The target is 1-acyl-sn-glycerol-3-phosphate acyltransferase from Nocardioides.

Target sequence: MTRPLRTEPDMLPDQPLFYSALKYALLAPWLKLALQPKVIGRENVPTSGGVLLAGNHLSYLDWLVVPMSLPRMVRYVAKAEYFEGTGLQGAWHRFFFTNTGNVPIDRSGATAAEGAMITAKRILNEGHIFGIYPEGTRSHDGRLYKGKTGVARIAFDTQVPLVPVAVIGTDTLAPAGKVVGRWTRPTIIFGEPIDLSPWAGREESREAQRELTDLVMERIAALSGQEYVADTYCADAKRALRESREG

Starting binder: FNLGNDKDVMKLVKEMLKGFLDALEELFEDNDEKQKAVKELRKEAGKLFKSGDKKSQKKIINEVAEAFLESFEDDEELQDMAAIFFLTLLILLS

Predicted complex (target, then binder):
């Protein structure tokens, strides 16, 4: 029998205090001490209201260093199955993923992608920061790949500020397959919000959504300095690589 | 609840790691391959009960983490969240 992580809403804080305690009392001091991240352009992120952050993804550390660079909580979505389960172990899954800033994908969509869109819009309309990786997966080789248009659909539907974000060096600090790699000073860059007015009246157009997505990726590439592989989705490149290794 | 000394911290780390592995068993209860991977992870984690110093304990946690990341490379999101969990354990032992 599945029960909500919280059966009595007023007995435990929803998220802000506990999330802040985990972030600032445990992880933030160690991240600031150990990594000494260089943060550029923090002022480009509005201090209130919904904000859509769209960034490259090189390492699991990106989930930590980007939110730690801001005074506001950043929300991401996670697979609903991590928030589901029965008994005490199921409660542990919900506790862990909820308290790391993750929000379960809404189940009312026909697909996981639609559920993620519903959840993202709800977060933004409630006045929170939502983080998205338009590539859809972590870069396997350090290059920046083609973005999926979900970022544009969210931006057009909500009209919140859309801020491109670049992370540099986190793939050296925590490469694939390791928790800790080789030290380098990471850099996090928040770019200027992207002006959506050129697409006014065209928000439902698939071409407009592709145009905005490609611009977001170009802005990320300009900030990060990555080679931009504009014609290939990262997931497709990874799948092709796996298939060649398997035979 | 006295978490101000090394013994209490190590007890907490062991309990957190046990809970994490228990959660993985439940999550993958219908997946024989993943269950086998969790059994191997639990065996490796058991070395923490034999270790006496923080350097050895950190090494064991890193080894468990790397084995996890290898065994679950098909689920990037789970890998990222678990890596954060293992990082938290390492910070607690610092």
């Amino acid at each position: 029998m599945t029960r909500p992580l919280r059966t009595e809403p007023d007995m435990l804080p929803d998220q802000p205090l506990f999330y802040s305690a985990l972030k600032y009392a445990l992880l933030a001091p160690w991240l600031k001490l150990a990594l000494q991240p260089k943060v550029i352009g923090r002022e480009n992120v509005p201090t209130s209201g919904g904000v859509l952050l769209a960034g490259n993804h090189l390492s699991y550390l990106d989930w930590l260093v980007v939110p730690m660079s801001l005074p506001r909580m950043v929300r991401y979505v996670a697979k609903a199955e991590y928030f589901e389960g029965t008994g005490l172990q199921g409660a542990w899954h919900r506790f862990f993923f909820t308290n790391t800033g993750n929000v379960p994908i809404d189940r009312s969509g026909a697909t996981a992608a639609e559920g993620a869109m519903i959840t993202a819009k709800r977060i933004l309309n409630e006045g929170h920061i939502f983080g998205i990786y338009p590539e859809g997966t972590r870069s396997h080789d350090g290059r920046l790949y083609k973005g999926k248009t979900g970022v544009a659909r969210i931006a057009f539907d909500t009209q919140v500020p859309l801020v491109p974000v670049a992370v540099i060096g986190t793939d050296t600090l925590a490469p694939a397959g390791k928790v800790v790699g080789r030290w380098t000073r990471p850099t996090i860059i928040f770019g200027e919000p992207i002006d959506l007015s050129p697409w006014a009246g065209r928000e439902e157009s698939r071409e407009a959504q592709r145009e905005l997505t490609d611009l977001v990726m170009e802005r990320i590439a300009a900030l990060s300095g990555q080679e931009y592989v504009a014609d290939t989705y990262c997931a497709d490149a990874k799948r092709a690589l796996r298939e060649s290794r398997e035979g | 609840f006295n978490l101000g000394n090394d013994k209490d911290v190590m007890k907490l780390v062991k309990e957190m790691l046990k809970g994490f592995l228990d959660a993985l068993e439940e999550l993958f209860e219908d997946n024989d391959e993943k269950q086998k991977a969790v059994k191997e992870l639990r065996k490796e984690a058991g070395k923490l009960f034999k270790s006496g110093d923080k350097k050895s304990q950190k090494k064991i946690i890193n080894e468990v983490a790397e084995a996890f990341l290898e065994s679950f490379e098909d689920d990037e999101e789970l890998q990222d969240m678990a890596a954060i969990f293992f990082l938290t354990l390492l910070i607690l032992l610092s």

Binding was never measured: every structure and outcome here is a computational prediction.

## Variant 1: E66D/I84F

Once E66D/I84F is introduced, the design is predicted to bind more weakly. In the starting baseline, I84 on binder helix 4 sits against the target's Y60, W63 and L64, while E66 on helix 3 only grazes its G177 and K178. The variant cannot be docked reliably. A phenyl ring may crowd the space that isoleucine fills, but either substitution could be responsible.

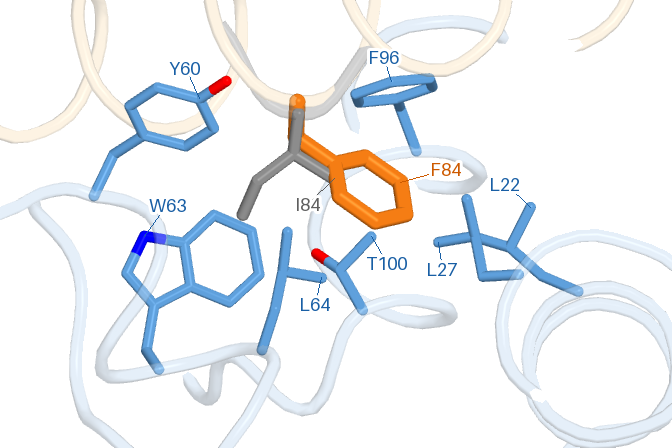
I84F near target Y60, W63 and L64, with the old side chain gray, the new one orange and target residues blue. Only one of the repeated predictions is pictured each time, with dashes for its possible hydrogen bonds; the text follows the consensus of the predictions, so the two can differ.

## Variant 2: A65L

With A65L, predicted binding worsens sharply. A65, on binder helix 3, only brushes the target's V179, and with leucine there the placement of the binder becomes uncertain. The larger side chain probably has no room, either against the target or within the binder's own fold.

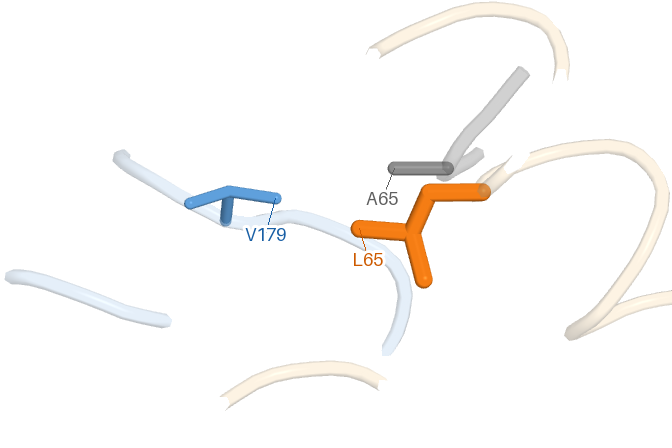
A65L beside target V179.

## Variant 3: Q79M/F85M

Against the baseline, Q79M/F85M likely loses on binding. Both positions are on binder helix 4. Q79 lightly touches the target's R138, whereas methionine finds no lasting partner. F85 rests against the target's W92 and F96, and M85 keeps only F96. Either loss could matter.

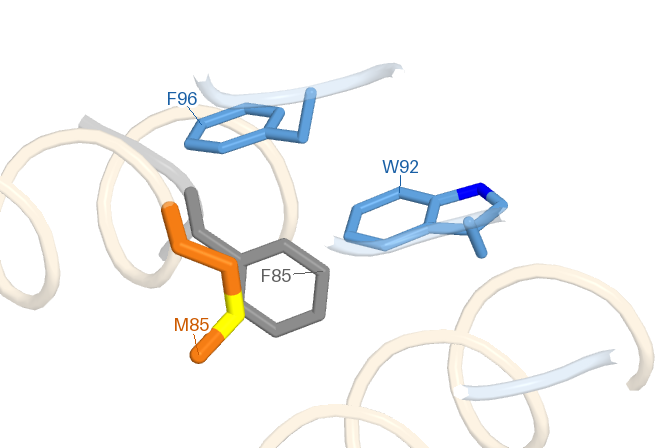
F85M with target W92 and F96.

## Variant 4: E66N

If you make E66N, modelled binding goes down. The binder's N66 still skims target G177 and K178, now also V179, and the binder's F1 gains contact with target L26. Those contacts do not explain the decline, though removing a negative charge near K178 may cost some attraction.

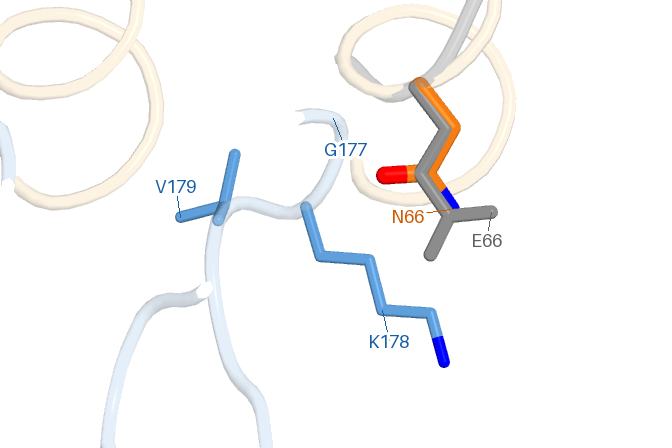
E66N near target G177, K178 and V179.

## Variant 5: F20W/V38I

Under F20W/V38I, the interaction is predicted to be more favoured. On binder helix 1, F20 hardly reaches the target's W92, while the larger tryptophan lies against it. Position 38, on helix 2, has no persistent target contact with either side chain. Better aromatic packing is a plausible cause, though an internal effect of I38 cannot be excluded. Both substitutions enter the baseline.

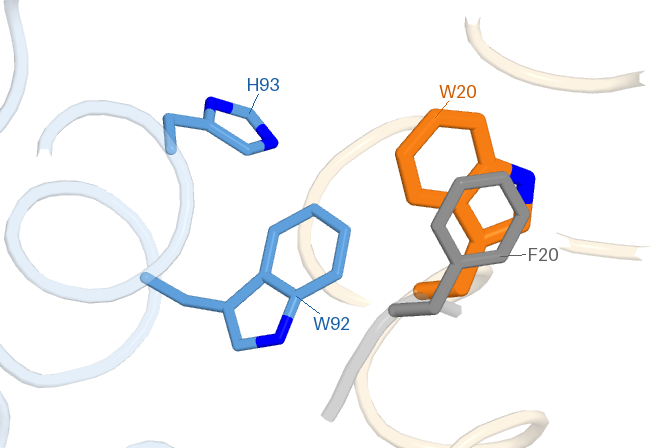
F20W with target W92 and H93.

## Variant 6: D75S/I91V

D75S/I91V is expected to weaken the complex. D75, in the binder loop before helix 4, forms a salt bridge with target K79 and a hydrogen bond to target Y82; serine retains only a glancing contact with Y82. On helix 4, V91 keeps isoleucine's contact with target W30 and adds target L27. The lost polar bonds look like the greater cost, although this pair cannot establish that.

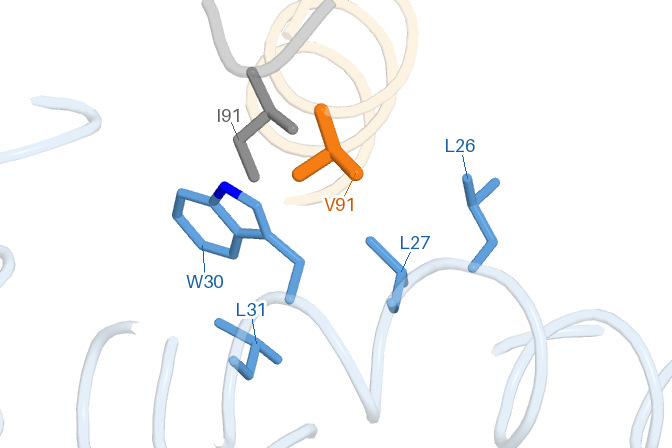
I91V among target L26, L27, W30 and L31.

## Variant 7: E77Q

Once E77Q is introduced, the design becomes a tighter binder in the model. E77, early in binder helix 4, lies against target A78 and Y82 and hydrogen-bonds to the backbone of K79. Glutamine keeps A78, trades Y82 for W63, and bonds instead to target N102 and the backbone of V77. An amide can donate as well as accept hydrogen bonds, and probably suits this enclosed spot better than a charge. Elsewhere, the binder's E26 gains contact with target G85 and its L78 eases off target Y82. E77Q is carried forward.

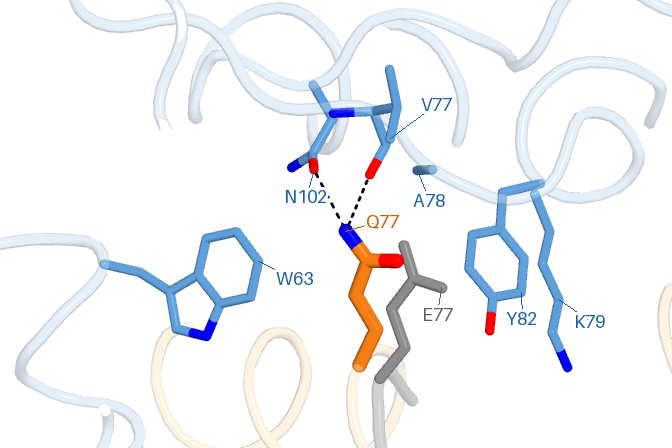
E77Q among target W63, V77, A78, K79, Y82 and N102.

## Variant 8: Q79E

With Q79E, predicted binding holds about level. The binder's Q79 now hydrogen-bonds to target R138, and glutamate turns that into a salt bridge. The added charge may bring little because the binder's E76 and D80 already crowd around that arginine. The baseline keeps glutamine.

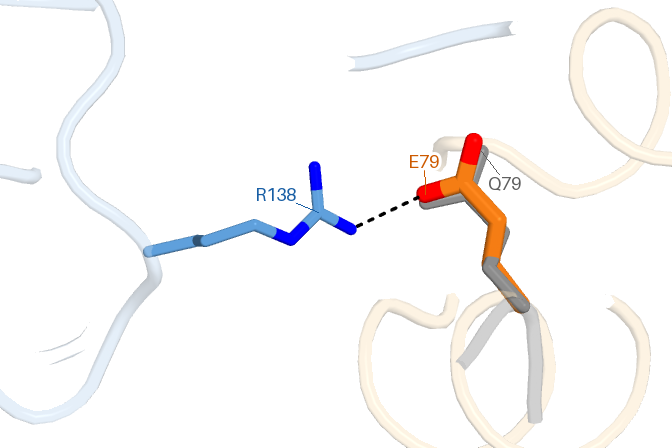
Q79E beside target R138.

## Variant 9: A23G/T88I

Against the baseline, A23G/T88I likely wins on binding. On binder helix 1, A23 presses against target Q89 and H93, which glycine only brushes. On helix 4, T88 grazes target L27, while isoleucine also reaches lightly to target L22, L26 and F96.

Nearby, the binder's M16 meets target W92, its L24 meets H93, and the W20 backbone hydrogen-bonds to H93, although I84 loses target L64. Removing a methyl group may let helix 1 settle closer, and isoleucine may suit its greasy surroundings better than threonine. Their contributions cannot be separated, and both are kept.

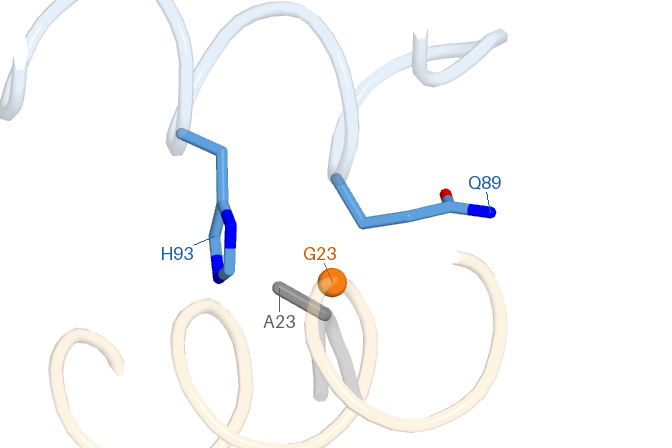
A23G with target Q89 and H93.

## Variant 10: G19N

If you make G19N, computed binding stays roughly where it was. G19, on binder helix 1, is in marginal contact with target Q89, W92 and H93. Asparagine leans on W92, but a polar amide probably gains little against that ring. The baseline is unchanged.

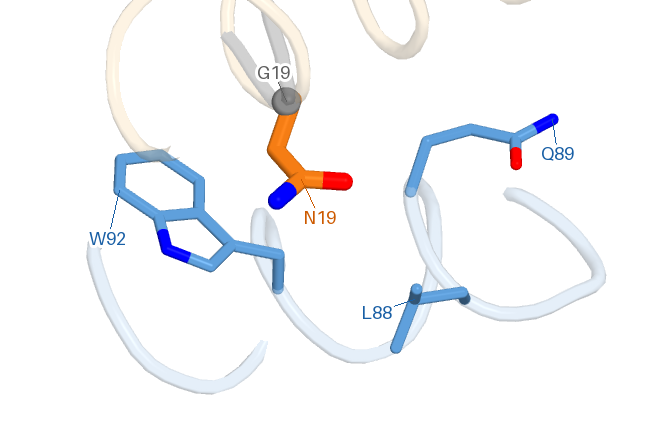
G19N near target L88, Q89 and W92.

## Variant 11: W20T/F85Y

Under W20T/F85Y, the modelled interaction is disfavoured. The binder's W20 by now nestles against target H93, F96 and F97. Threonine keeps the backbone hydrogen bond to H93 and adds a bond to target W92, but gives up that packing. The binder's Y85, like M85 earlier, holds F96 and loses W92. Both substitutions thin the contact between aromatic rings, so either could explain the drop.

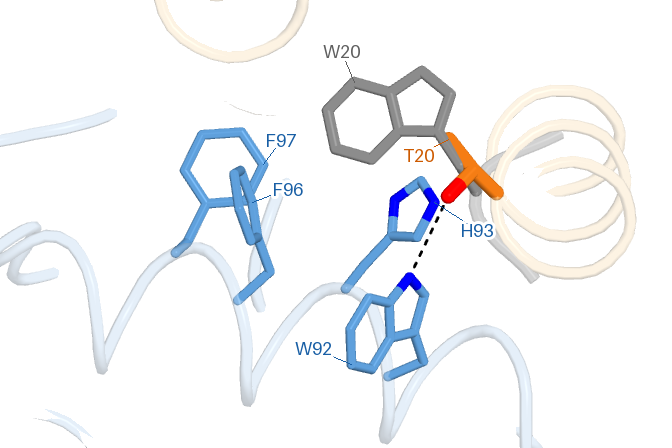
W20T among target W92, H93, F96 and F97.

## Variant 12: I91V

I91V is expected to leave the complex about as strong as before. The binder's I91 touches target L26 and W30, and valine touches L27 and W30, so either branched side chain seems adequate. That points to D75S as the costly half of variant 6, although the baseline has changed since. Isoleucine stays.

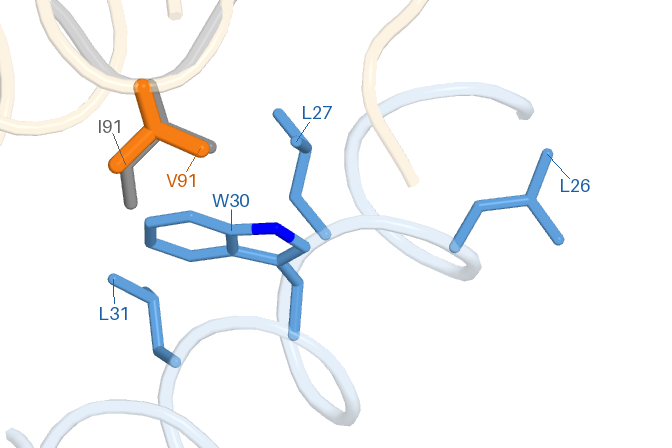
I91V beside target L26, L27, W30 and L31.

## Variant 13: G19L

Once G19L is introduced, the design is predicted to bind more tightly. Where the binder's glycine made only faint contact, leucine fits against target L88, Q89 and W92. Since the similarly sized asparagine brought no clear gain, the benefit probably comes from burying nonpolar surface, perhaps helped by leucine's preference for helices. G19L joins the baseline.

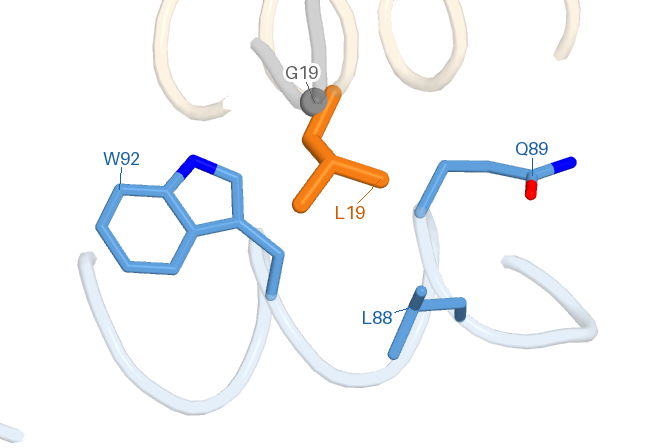
G19L with target L88, Q89 and W92.

## Variant 14: E66N/L78Y

With E66N/L78Y, predicted binding worsens. In this baseline the binder's E66 forms a salt bridge with target K178, which asparagine exchanges for a hydrogen bond to the backbone of target V179. On binder helix 4, L78 just reaches target Y82 and F97; tyrosine sits firmly against these and H93, and hydrogen-bonds to the histidine.

However, H93 loses its contact with the binder's L24 and its bond to the W20 backbone, so tyrosine may be displacing helix 1. E66N was already unfavourable alone, which leaves the tyrosine's own effect uncertain.

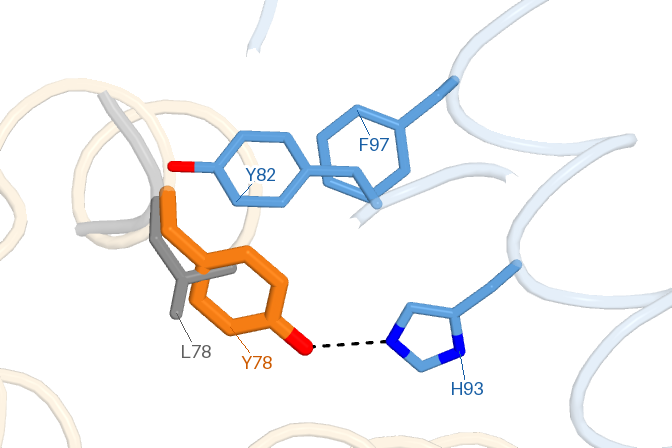
L78Y with target Y82, H93 and F97.

## Variant 15: W20L/D80N

Against the baseline, W20L/D80N likely loses on binding. The binder's L20 keeps the backbone bond to target H93 but no longer nestles among H93, F96 and F97. On binder helix 4, D80 hydrogen-bonds to target H57 and W63, rests against Y60 and W63, and forms a salt bridge with R138. Asparagine keeps H57 and Y60, loses W63, and holds R138 by a neutral hydrogen bond.

The binder's E76 picks up a salt bridge to R138, while its Q77 swaps target N102 for the K79 backbone. The lost ring, the lost charge or both could account for the result.

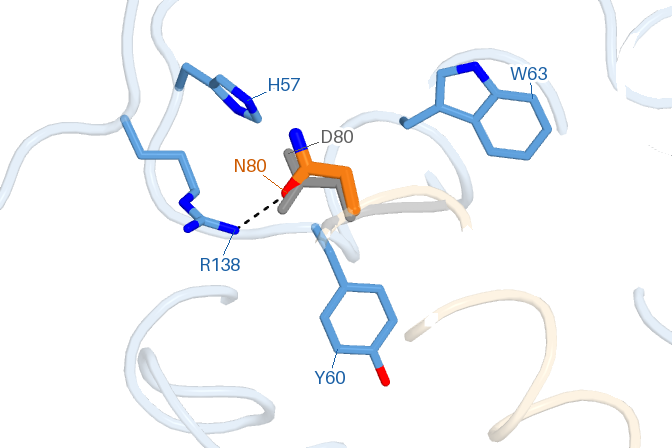
D80N among target H57, Y60, W63 and R138.

## What this target wants

The best design is variant 13, which carries G19L/F20W/A23G/V38I/E77Q/T88I and is predicted to bind far better than the start, with a confidently modelled interface.

Final binder: FNLGNDKDVMKLVKEMLKLWLDGLEELFEDNDEKQKAIKELRKEAGKLFKSGDKKSQKKIINEVAEAFLESFEDDEQLQDMAAIFFLILLILLS

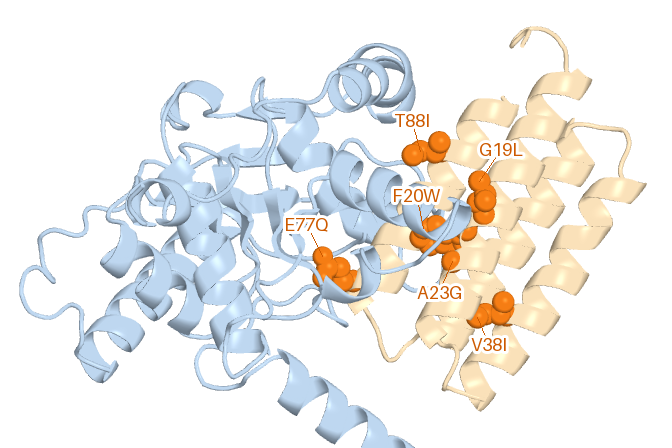
The final complex, with the target pale blue, the binder pale orange and side chains that differ from the start as orange spheres.

The predictions favour a broad hydrophobic face built from binder helices 1 and 4. On helix 1, that means leucine at 19 against target L88 and W92, and tryptophan at 20 against target H93, F96 and F97. On helix 4, M81, I84 and F85 cover the target's aromatic surface, and either isoleucine or valine serves at 91 beside target W30. Glycine at 23 and isoleucine at 88 are favoured as a pair.

The binder's polar positions need matching partners: acids at 66, 75 and 80 facing target K178, K79 and R138, and a neutral amide at 77 near target V77 and N102. Position 79 accepts glutamine or glutamate. The binder's E26 and E76 also anchor the modelled interface, at target T86 and at T137 and K238 respectively, but were never varied.

The clearest things to avoid are leucine's bulk at binder position 65 and asparagine at 66. Shrinking W20, replacing F85, neutralising D75 or D80, and putting rings at 78 or 84 also accompanied weaker predicted binding, though each was tested only alongside another substitution.